# Mutating an antibody Fv against Csm2

The target was the CRISPR system Cms protein Csm2 from Enterococcus italicus.

Target sequence: MELAKTKTGEMIDLNFARKVVEENKRVKDNRGRQEIVLFNGLTTSKLRNLLELINHVYTKVYNSDDTTLSEDVRDELEYLKVKFAYESGREPAVRTFIEKTYVDKLVDVVLKKNTKKIFLDYCKYFEALVAYAKFYRMGD

Starting Fv, numbered sequentially along each chain: VH: QITLKESGPTLVKPTQTLTLTCTVSGFSLTSSVVNWIRQPPGKALEWLGVIWSNGKYNYNAAFMSRLTITKDNSKNQVVLTMNNMDPVDTATYYCARIDLQNFVFGALYWGQGTLVTVSS VL: DIQMTQSPSSLSASVGDRVTITCKASQDVLLLLAWYQQKPGKAPKLLIYDISSRATGVPDRFSGSGYGTDFTFTISSLQPEDIATYFCQQLFDPPWTFGQGTKLEIK

Modelled complex:
């Protein structure tokens, strides 16, 4: 999987997903108890809610025989960017997550390349972010 | 040179408590995740539980009533205690490390295992 | 608990053959799937993690693929030293369950 490059030339792939979660992990001391804080306070519940925004589109694309994205799917992807902007405005932790992981900007990459494969790779990247964040939280 | 080594009794009578010690070297338990896994002879691997770097744990619900995993970071030891042993618990017992610092989400390092036989 | 079901339970193949082993999860494990090789009398050895990432020092004839609940482990050209039992494991939700194993023999 090779979705795009960051501003500094890093490839956004599964290794980047692991790295960005680790880089945005902090350990806070809460009255002698260490707690893991991800993306300035992002909860696992919020991460799953963000993933659900993509799952609606995922089901349509996965079940299609087409190698390109339908107009309906493309419209839903444009609206997905609106949903990300809305959640960013409501929650500083969601804003941090979206900014550090590029999940909103990657929608533009998917729309430009317009392939089923790139969309499914994007979904896998997003799922990877959730999986790695969940893994670190299991020790919390 | 990262190593893990299981030690403890190789023969236990039914109803007795098993205590196994995993001694680690080449890494710190304050930054590592250690599993206990067993394998009955000729059968599949069976995950027992994990102790996290911060001392929290998860146990397999099938063993939760009789299983305890603890650690001593300064002694480089992870200890498995399993109460009320039964002949079906006869297995090779392994400790295994997941390397979170290198982002390997699988058990990259294993001890050699110790066979524990439960019989009268 | 997430069940991991491997197919086949045993397999015979010749040196040079392409070997494929499958693993099916009872629910989505996202990316957290590993494959292990276990030779008789030895501890398991991690070959593949994150569905398709090879562990350090693992030959490139070993590969993994899959998505959602359906995963495949492949040996592109079987070697004599690949005689072993192979296991998948999910690391998504505890208990981090293993498949029942696939015993691979040389014919």
């Amino acid at each position: 999987m090779e979705l795009a490059k960051t501003k500094t030339g890093e490839m956004i792939d599964l290794n980047f997903a692991r790295k960005v979660v680790e880089e945005n992990k902090r350990v806070k001391d809460n009255r002698g108890r260490q707690e893991i804080v991800l993306f300035n306070g992002l909860t696992t519940s919020k991460l799953r809610n963000l993933l659900e925004l993509i799952n609606h589109v995922y089901t349509k694309v996965y079940n299609s025989d087409d190698t390109t994205l339908s107009e309906d799917v493309r419209d839903e992807l444009e609206y997905l960017k609106v949903k990300f902007a809305y959640e960013s405005g409501r929650e500083p932790a969601v804003r941090t997550f979206i900014e550090k992981t590029y999940v909103d900007k990657l929608v533009d990459v998917v729309l430009k390349k317009n392939t089923k494969k790139i969309f499914l790779d994007y979904c896998k990247y997003f799922e990877a972010l959730v999986a790695y964040a969940k893994f670190y939280r299991m020790g919390d | 040179q990262i190593t893990l080594k299981e030690s403890g009794p190789t023969l236990v009578k039914p109803t007795q408590t098993l205590t196994l010690t995993c001694t680690v070297s080449g890494f710190s338990l304050t930054s590592s995740v250690v599993n206990w896994i067993r394998q009955p002879p000729g059968k599949a691997l069976e995950w027992l539980g994990v102790i996290w770097s911060n001392g929290k744990y998860n146990y397999n619900a099938a063993f939760m009533s009789r299983l305890t995993i603890t650690k001593d970071n300064s002694k480089n030891q992870v200890v498995l205690t399993m109460n009320n042993m039964d002949p079906v618990d006869t297995a090779t017992y392994y400790c295994a490390r997941i390397d979170l610092q290198n982002f390997v989400f699988g058990a990259l390092y294993w001890g050699q295992g110790t066979l524990v036989t439960v019989s009268s | 608990d997430i069940q991991m079901t491997q197919s086949p339970s045993s397999l015979s193949a010749s040196v040079g053959d392409r070997v494929t082993i499958t693993c099916k999860a009872s629910q989505d494990v996202l990316l957290l799937l590993a494959w292990y090789q276990q030779k008789p009398g030895k501890a398991p050895k991690l070959l593949i993690y994150d569905i398709s990432s090879r562990a350090t020092g693992v030959p490139d004839r070993f590969s993994g693929s899959g998505y959602g609940t359906d995963f495949t482990f492949t040996i592109s050209s079987l070697q004599p030293e690949d005689i072993a039992t192979y296991f998948c494991q999910q690391l998504f939700d505890p208990p981090w369950t293993f498949g029942q194993g696939t015993k691979l023999e040389i014919k």

All structures were computer models, and effects on binding were predicted from them rather than measured.

## The CDR3 loops and CDR-L1

For the variant carrying VH Phe105Pro/VL Phe92Trp, predicted association was on par with the starting design, which remained the incumbent. VH Phe105 had rested against target Arg18, Tyr132 and Phe135, whereas proline only grazed Tyr132. VL Trp92 added contact with target Ala131 and a backbone hydrogen bond to Lys134, so gains may have offset losses.

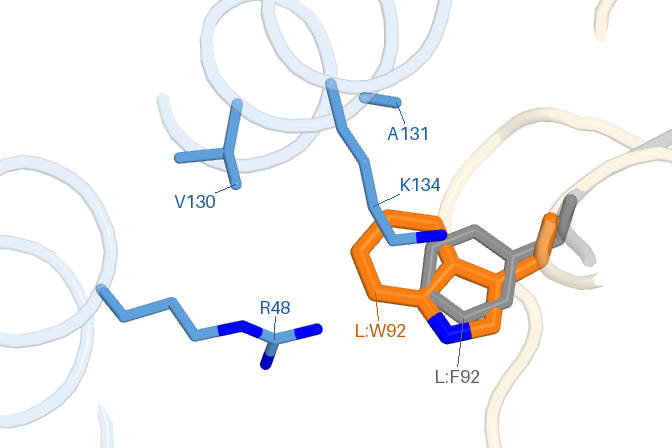
VL Phe92Trp near target Arg48, Val130, Ala131 and Lys134, with the old side chain gray, the new one orange and target residues blue. The close-ups each come from a single predicted structure, whose polar contacts are dashed; the text follows the consensus of the predictions, so the two can differ.

The VL Phe92Tyr variant and the incumbent were predicted to bind about equally. Tyrosine stayed against target Lys134 and hydrogen-bonded to Arg48, but CDR-H3 lost some packing elsewhere. An extra hydrogen bond brought no net advantage, and the mutation was dropped.

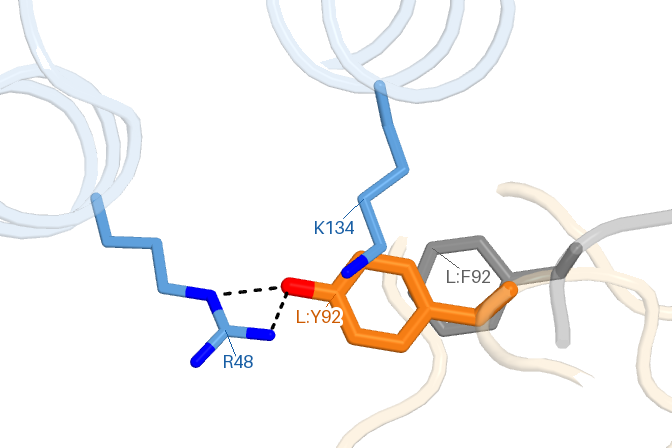
VL Phe92Tyr beside target Arg48 and Lys134.

With VH Phe103Gly/VL Leu31Pro, predicted binding went up, and this variant became the incumbent. VH Gly103 gave up the ring's packing against target Arg18 and Glu22. VL Pro31 kept target Ala128 and Tyr132 but released Leu14 and Lys124, while VL Phe92 gained a backbone hydrogen bond to target Lys134. Since both mutated residues touched less, the benefit may have come from loop shape, though neither could be credited alone.

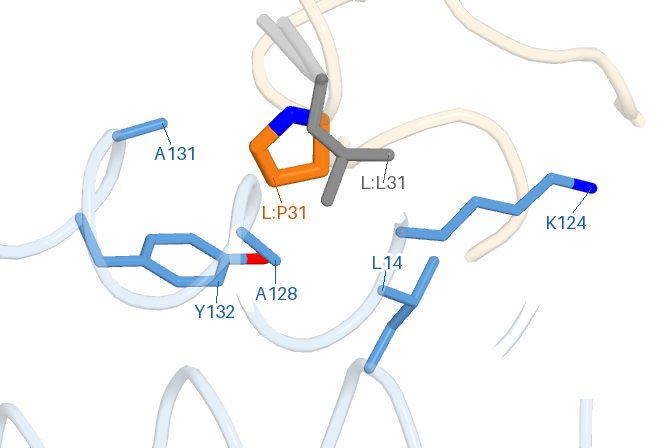
VL Leu31Pro with target Leu14, Lys124, Ala128, Ala131 and Tyr132.

For VH Phe105Trp/VL Leu32Gly, predicted association was strongly disfavored relative to the incumbent. Both original residues had lain against target Tyr132 and Phe135, and the variant could not be placed reliably on the target. Crowding by tryptophan or a cavity left by glycine were plausible causes.

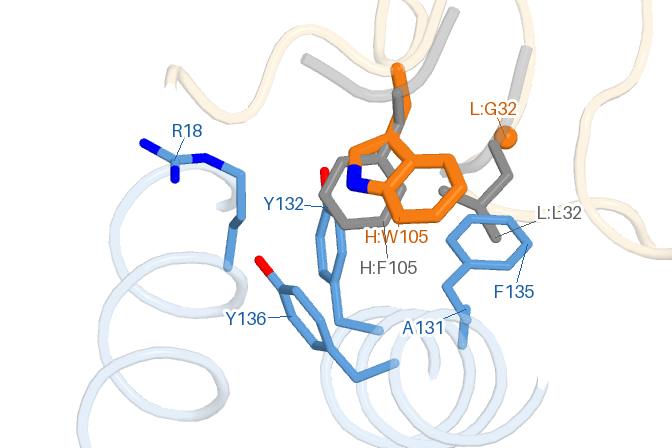
VH Phe105Trp/VL Leu32Gly with target Arg18, Ala131, Tyr132, Phe135 and Tyr136.

The VH Ser32Ala/VL Leu30Phe/VL Trp96Phe variant was predicted to bind much tighter than the incumbent and replaced it. VL Phe30 kept target Lys124 and Glu127 and traded Ala128 for Leu14. VL Phe96 retained target Phe135 and added Met138, while VL Tyr67 gained a hydrogen bond to target Glu127. VH residue 32 made no lasting contact in either form, so better fit of the phenylalanines was a likely but unisolated explanation.

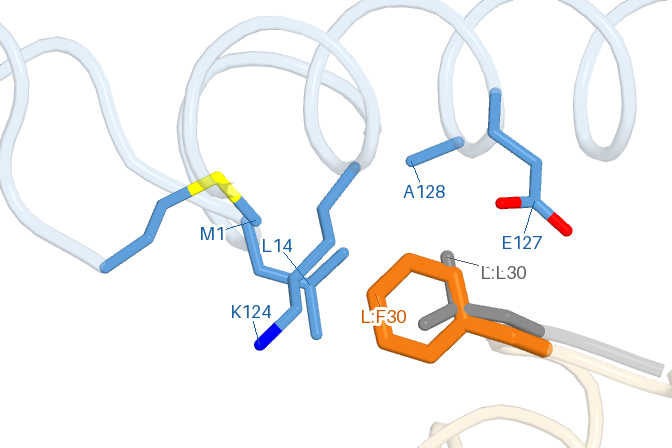
VL Leu30Phe among target Met1, Leu14, Lys124, Glu127 and Ala128.

## CDR-H3 beside target Arg18 and Glu22

With VH Gly103Glu/VL Leu32Met, predicted binding stayed put, as did the incumbent. Where glycine had made only glancing contact, VH Glu103 formed a salt bridge with target Arg18 but also approached Glu22, so attraction and repulsion may have cancelled. VL Met32 covered target Ala131, Tyr132 and Phe135, just as leucine had.

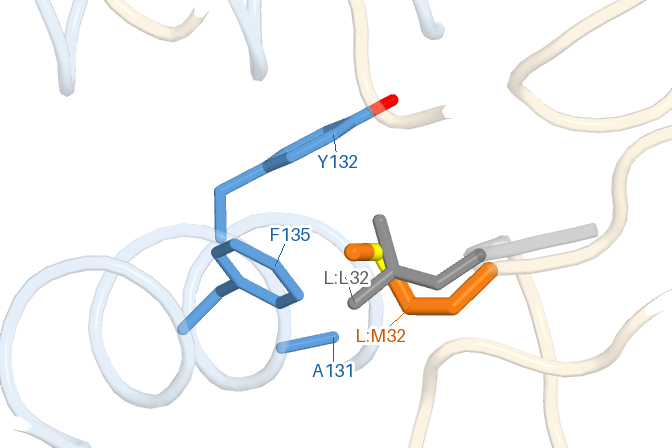
VL Leu32Met beside target Ala131, Tyr132 and Phe135.

For VH Asn102Glu/Gly103Gln, computed association matched the incumbent's, and neither mutation was kept. VH Glu102 lost asparagine's faint contact with target Arg18, while VH Gln103 settled against target Arg18 and Glu22. Filling this space again brought no evident benefit.

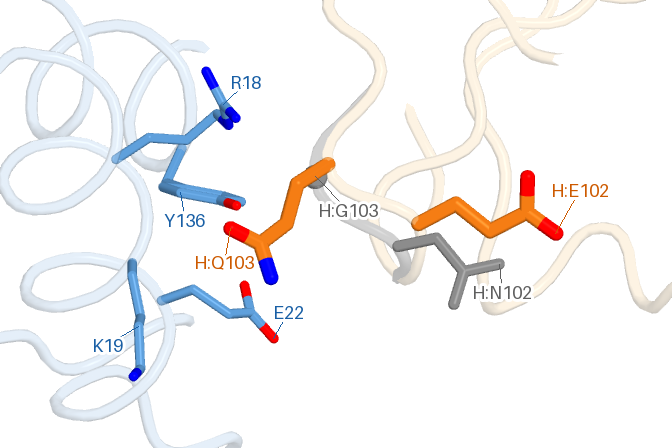
VH Asn102Glu/Gly103Gln near target Arg18, Lys19, Glu22 and Tyr136.

## Around target Phe135 and Met138

The VH Tyr57Lys/VL Pro94Leu variant was predicted to bind tighter and became the incumbent. VH residue 57 had no persistent target contact before or after, and VL Leu94 met target Met138 as proline had. Neighboring VH Lys56 gained a hydrogen bond to the backbone of target Met138, suggesting an indirect effect, but the mutated residues' own contacts did not explain the gain.

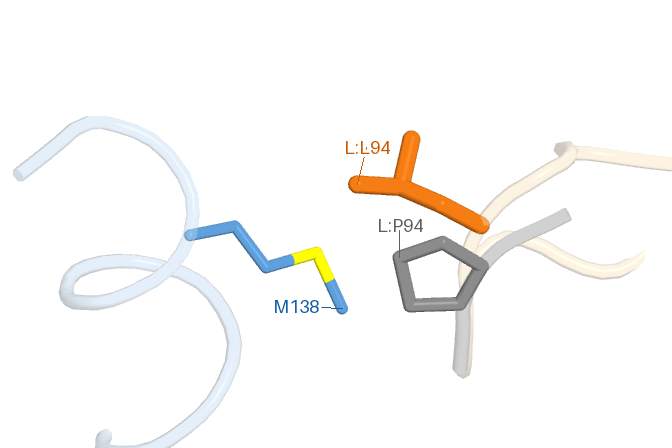
VL Pro94Leu beside target Met138.

With VH Phe105Ile alone, predicted binding rose, and the mutation was carried forward. Isoleucine kept target Arg18, Tyr132 and Phe135 while giving up Tyr136, and VH Gly103 gained a backbone hydrogen bond to target Arg18. The smaller, branched hydrophobe may have let the loop settle better, outweighing packing lost elsewhere around target Phe135 and Met138.

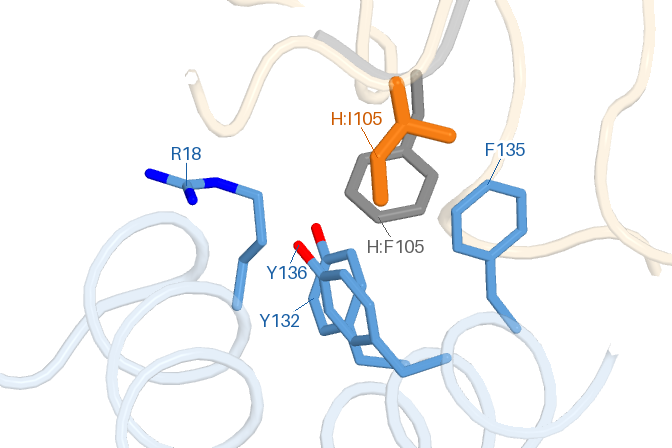
VH Phe105Ile among target Arg18, Tyr132, Phe135 and Tyr136.

## The VL loops along the target helices

For VL Phe30Leu/Phe92Trp, modelled association was far less favorable than the incumbent's. VL Leu30 kept target Lys124 and Glu127 but lost Ala128, and VL Pro31 parted from target Leu14. VL Trp92 preserved phenylalanine's contacts and added packing against target Lys134. Because this tryptophan had appeared in a neutral variant earlier, suspicion fell mainly on removing the ring at VL position 30.

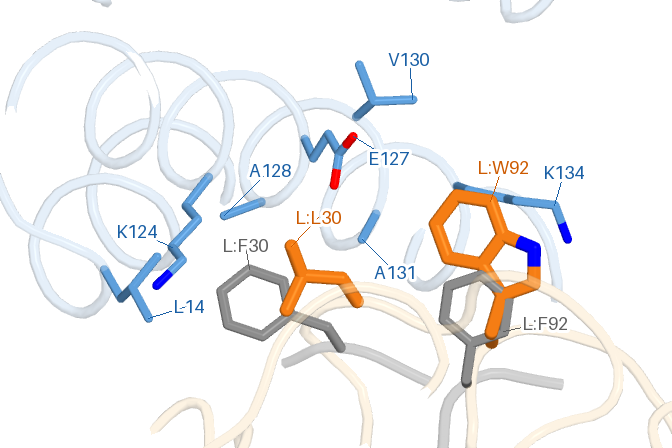
VL Phe30Leu/Phe92Trp with target residues including Leu14, Lys124, Glu127, Ala128 and Lys134.

The VL Pro31Val/Leu91Tyr variant was predicted to bind far more weakly than the incumbent. The Fv shifted, and VL Val31 met target Glu127 instead of proline's partners Leu14, Ala128 and Tyr132. VL Leu91 had skimmed target Phe135 and Met138, and tyrosine brushed only the latter. Either the lost proline constraint or the added bulk could have unseated the binder.

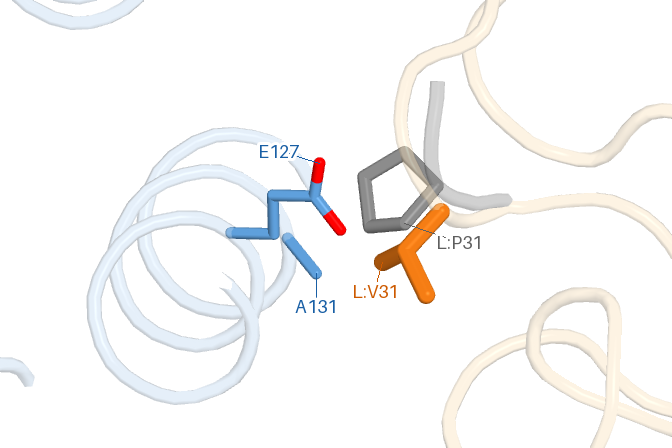
VL Pro31Val near target Glu127 and Ala131, with the old binder superimposed on the new pose.

With VL Asp50Leu, predicted binding went down, and the incumbent stood. Aspartate had formed a salt bridge with target Arg18 and a hydrogen bond to Tyr132, neither of which a leucine side chain can supply. The binder repositioned, leaving VL Leu50 with a backbone hydrogen bond to target Lys124. The carboxylate therefore appeared to help anchor the Fv.

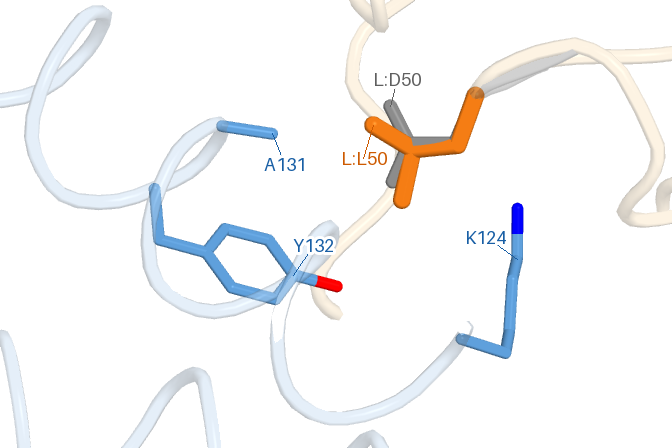
VL Asp50Leu near target Lys124, Ala131 and Tyr132, with the old binder superimposed on the new pose.

For VL Asp28His/Phe30Ile, predicted association was heavily disfavored against the incumbent. VL His28 removed a negative charge near target Glu127 but found no stable partner. VL Ile30 only grazed target Glu127 and Ala131, where phenylalanine had covered Lys124, Glu127 and Ala128. Any relief of repulsion was apparently outweighed, again pointing to the aromatic ring.

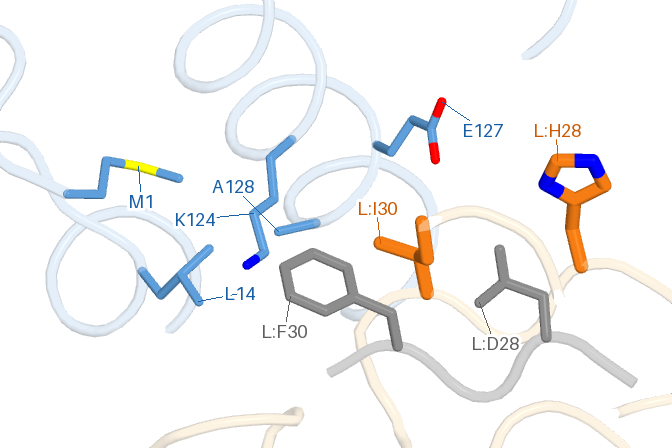
VL Asp28His/Phe30Ile with target Met1, Leu14, Lys124, Glu127 and Ala128.

## The CDR-H3 backbone

The VH Gln101Asn/Gly103Thr variant was predicted to bind about as well as the incumbent and was not adopted. VH Asn101 lightly touched target Arg18, Glu22 and Tyr136, where glutamine had brushed only Glu22. VH Thr103 preserved the backbone hydrogen bond to target Arg18, showing that it did not require glycine, and VH Asn102 added another without evident benefit.

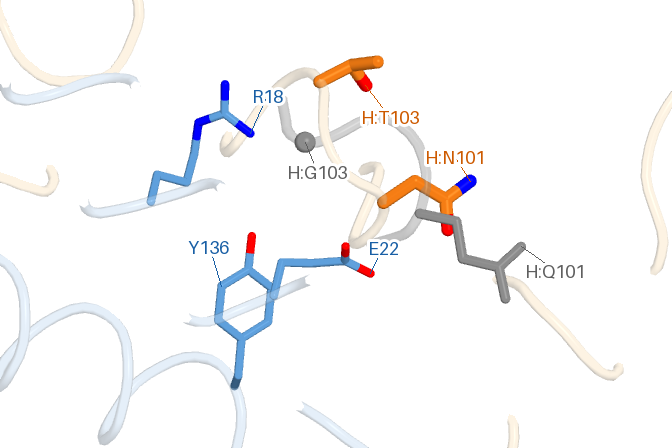
VH Gln101Asn/Gly103Thr near target Arg18, Glu22 and Tyr136.

## The whole interface

The best design carried VH Ser32Ala/Tyr57Lys/Phe103Gly/Phe105Ile and VL Leu30Phe/Leu31Pro/Pro94Leu/Trp96Phe. It was predicted to bind far better than the starting Fv, with a confidently modelled interface.

Final sequence: VH: QITLKESGPTLVKPTQTLTLTCTVSGFSLTSAVVNWIRQPPGKALEWLGVIWSNGKKNYNAAFMSRLTITKDNSKNQVVLTMNNMDPVDTATYYCARIDLQNGVIGALYWGQGTLVTVSS VL: DIQMTQSPSSLSASVGDRVTITCKASQDVFPLLAWYQQKPGKAPKLLIYDISSRATGVPDRFSGSGYGTDFTFTISSLQPEDIATYFCQQLFDLPFTFGQGTKLEIK

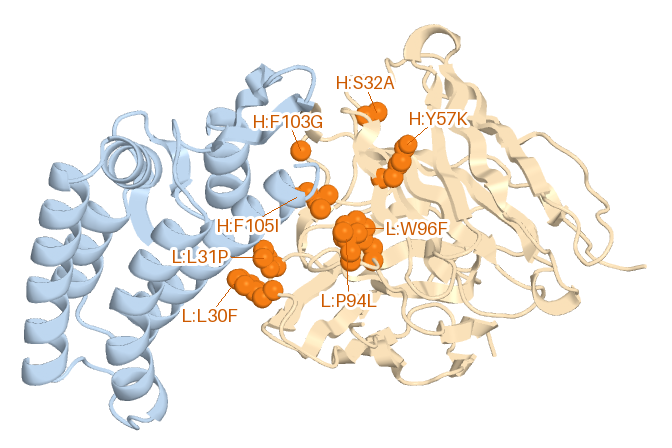
The final complex, with the target pale blue, the binder pale orange and side chains that differ from the start as orange spheres.

The predictions favored well-fitted hydrophobic side chains over sheer bulk. Around target Tyr132 and Phe135, that meant isoleucine at VH 105 and leucine at VL 32, where methionine also seemed acceptable. Toward target Leu14, Lys124 and Ala128, they favored VL Phe30 and Pro31, and against target Met138, VL Phe96, although these were only tested alongside other mutations.

Among polar contacts, VL Asp50 had the clearest support, pairing with target Arg18 and Tyr132. The salt bridge from VL Asp93 to target Lys134 and the hydrogen bonds from VH Asn54 and Lys56 to the target's C-terminal backbone were present but untested. VH 103 tolerated glycine or several polar side chains, and VL 92 accepted phenylalanine or tyrosine.

The predictions argued against an aliphatic residue at VL 30, a hydrophobe in place of VL Asp50, replacing VL Pro31 while enlarging VL Leu91, and pairing tryptophan at VH 105 with glycine at VL 32.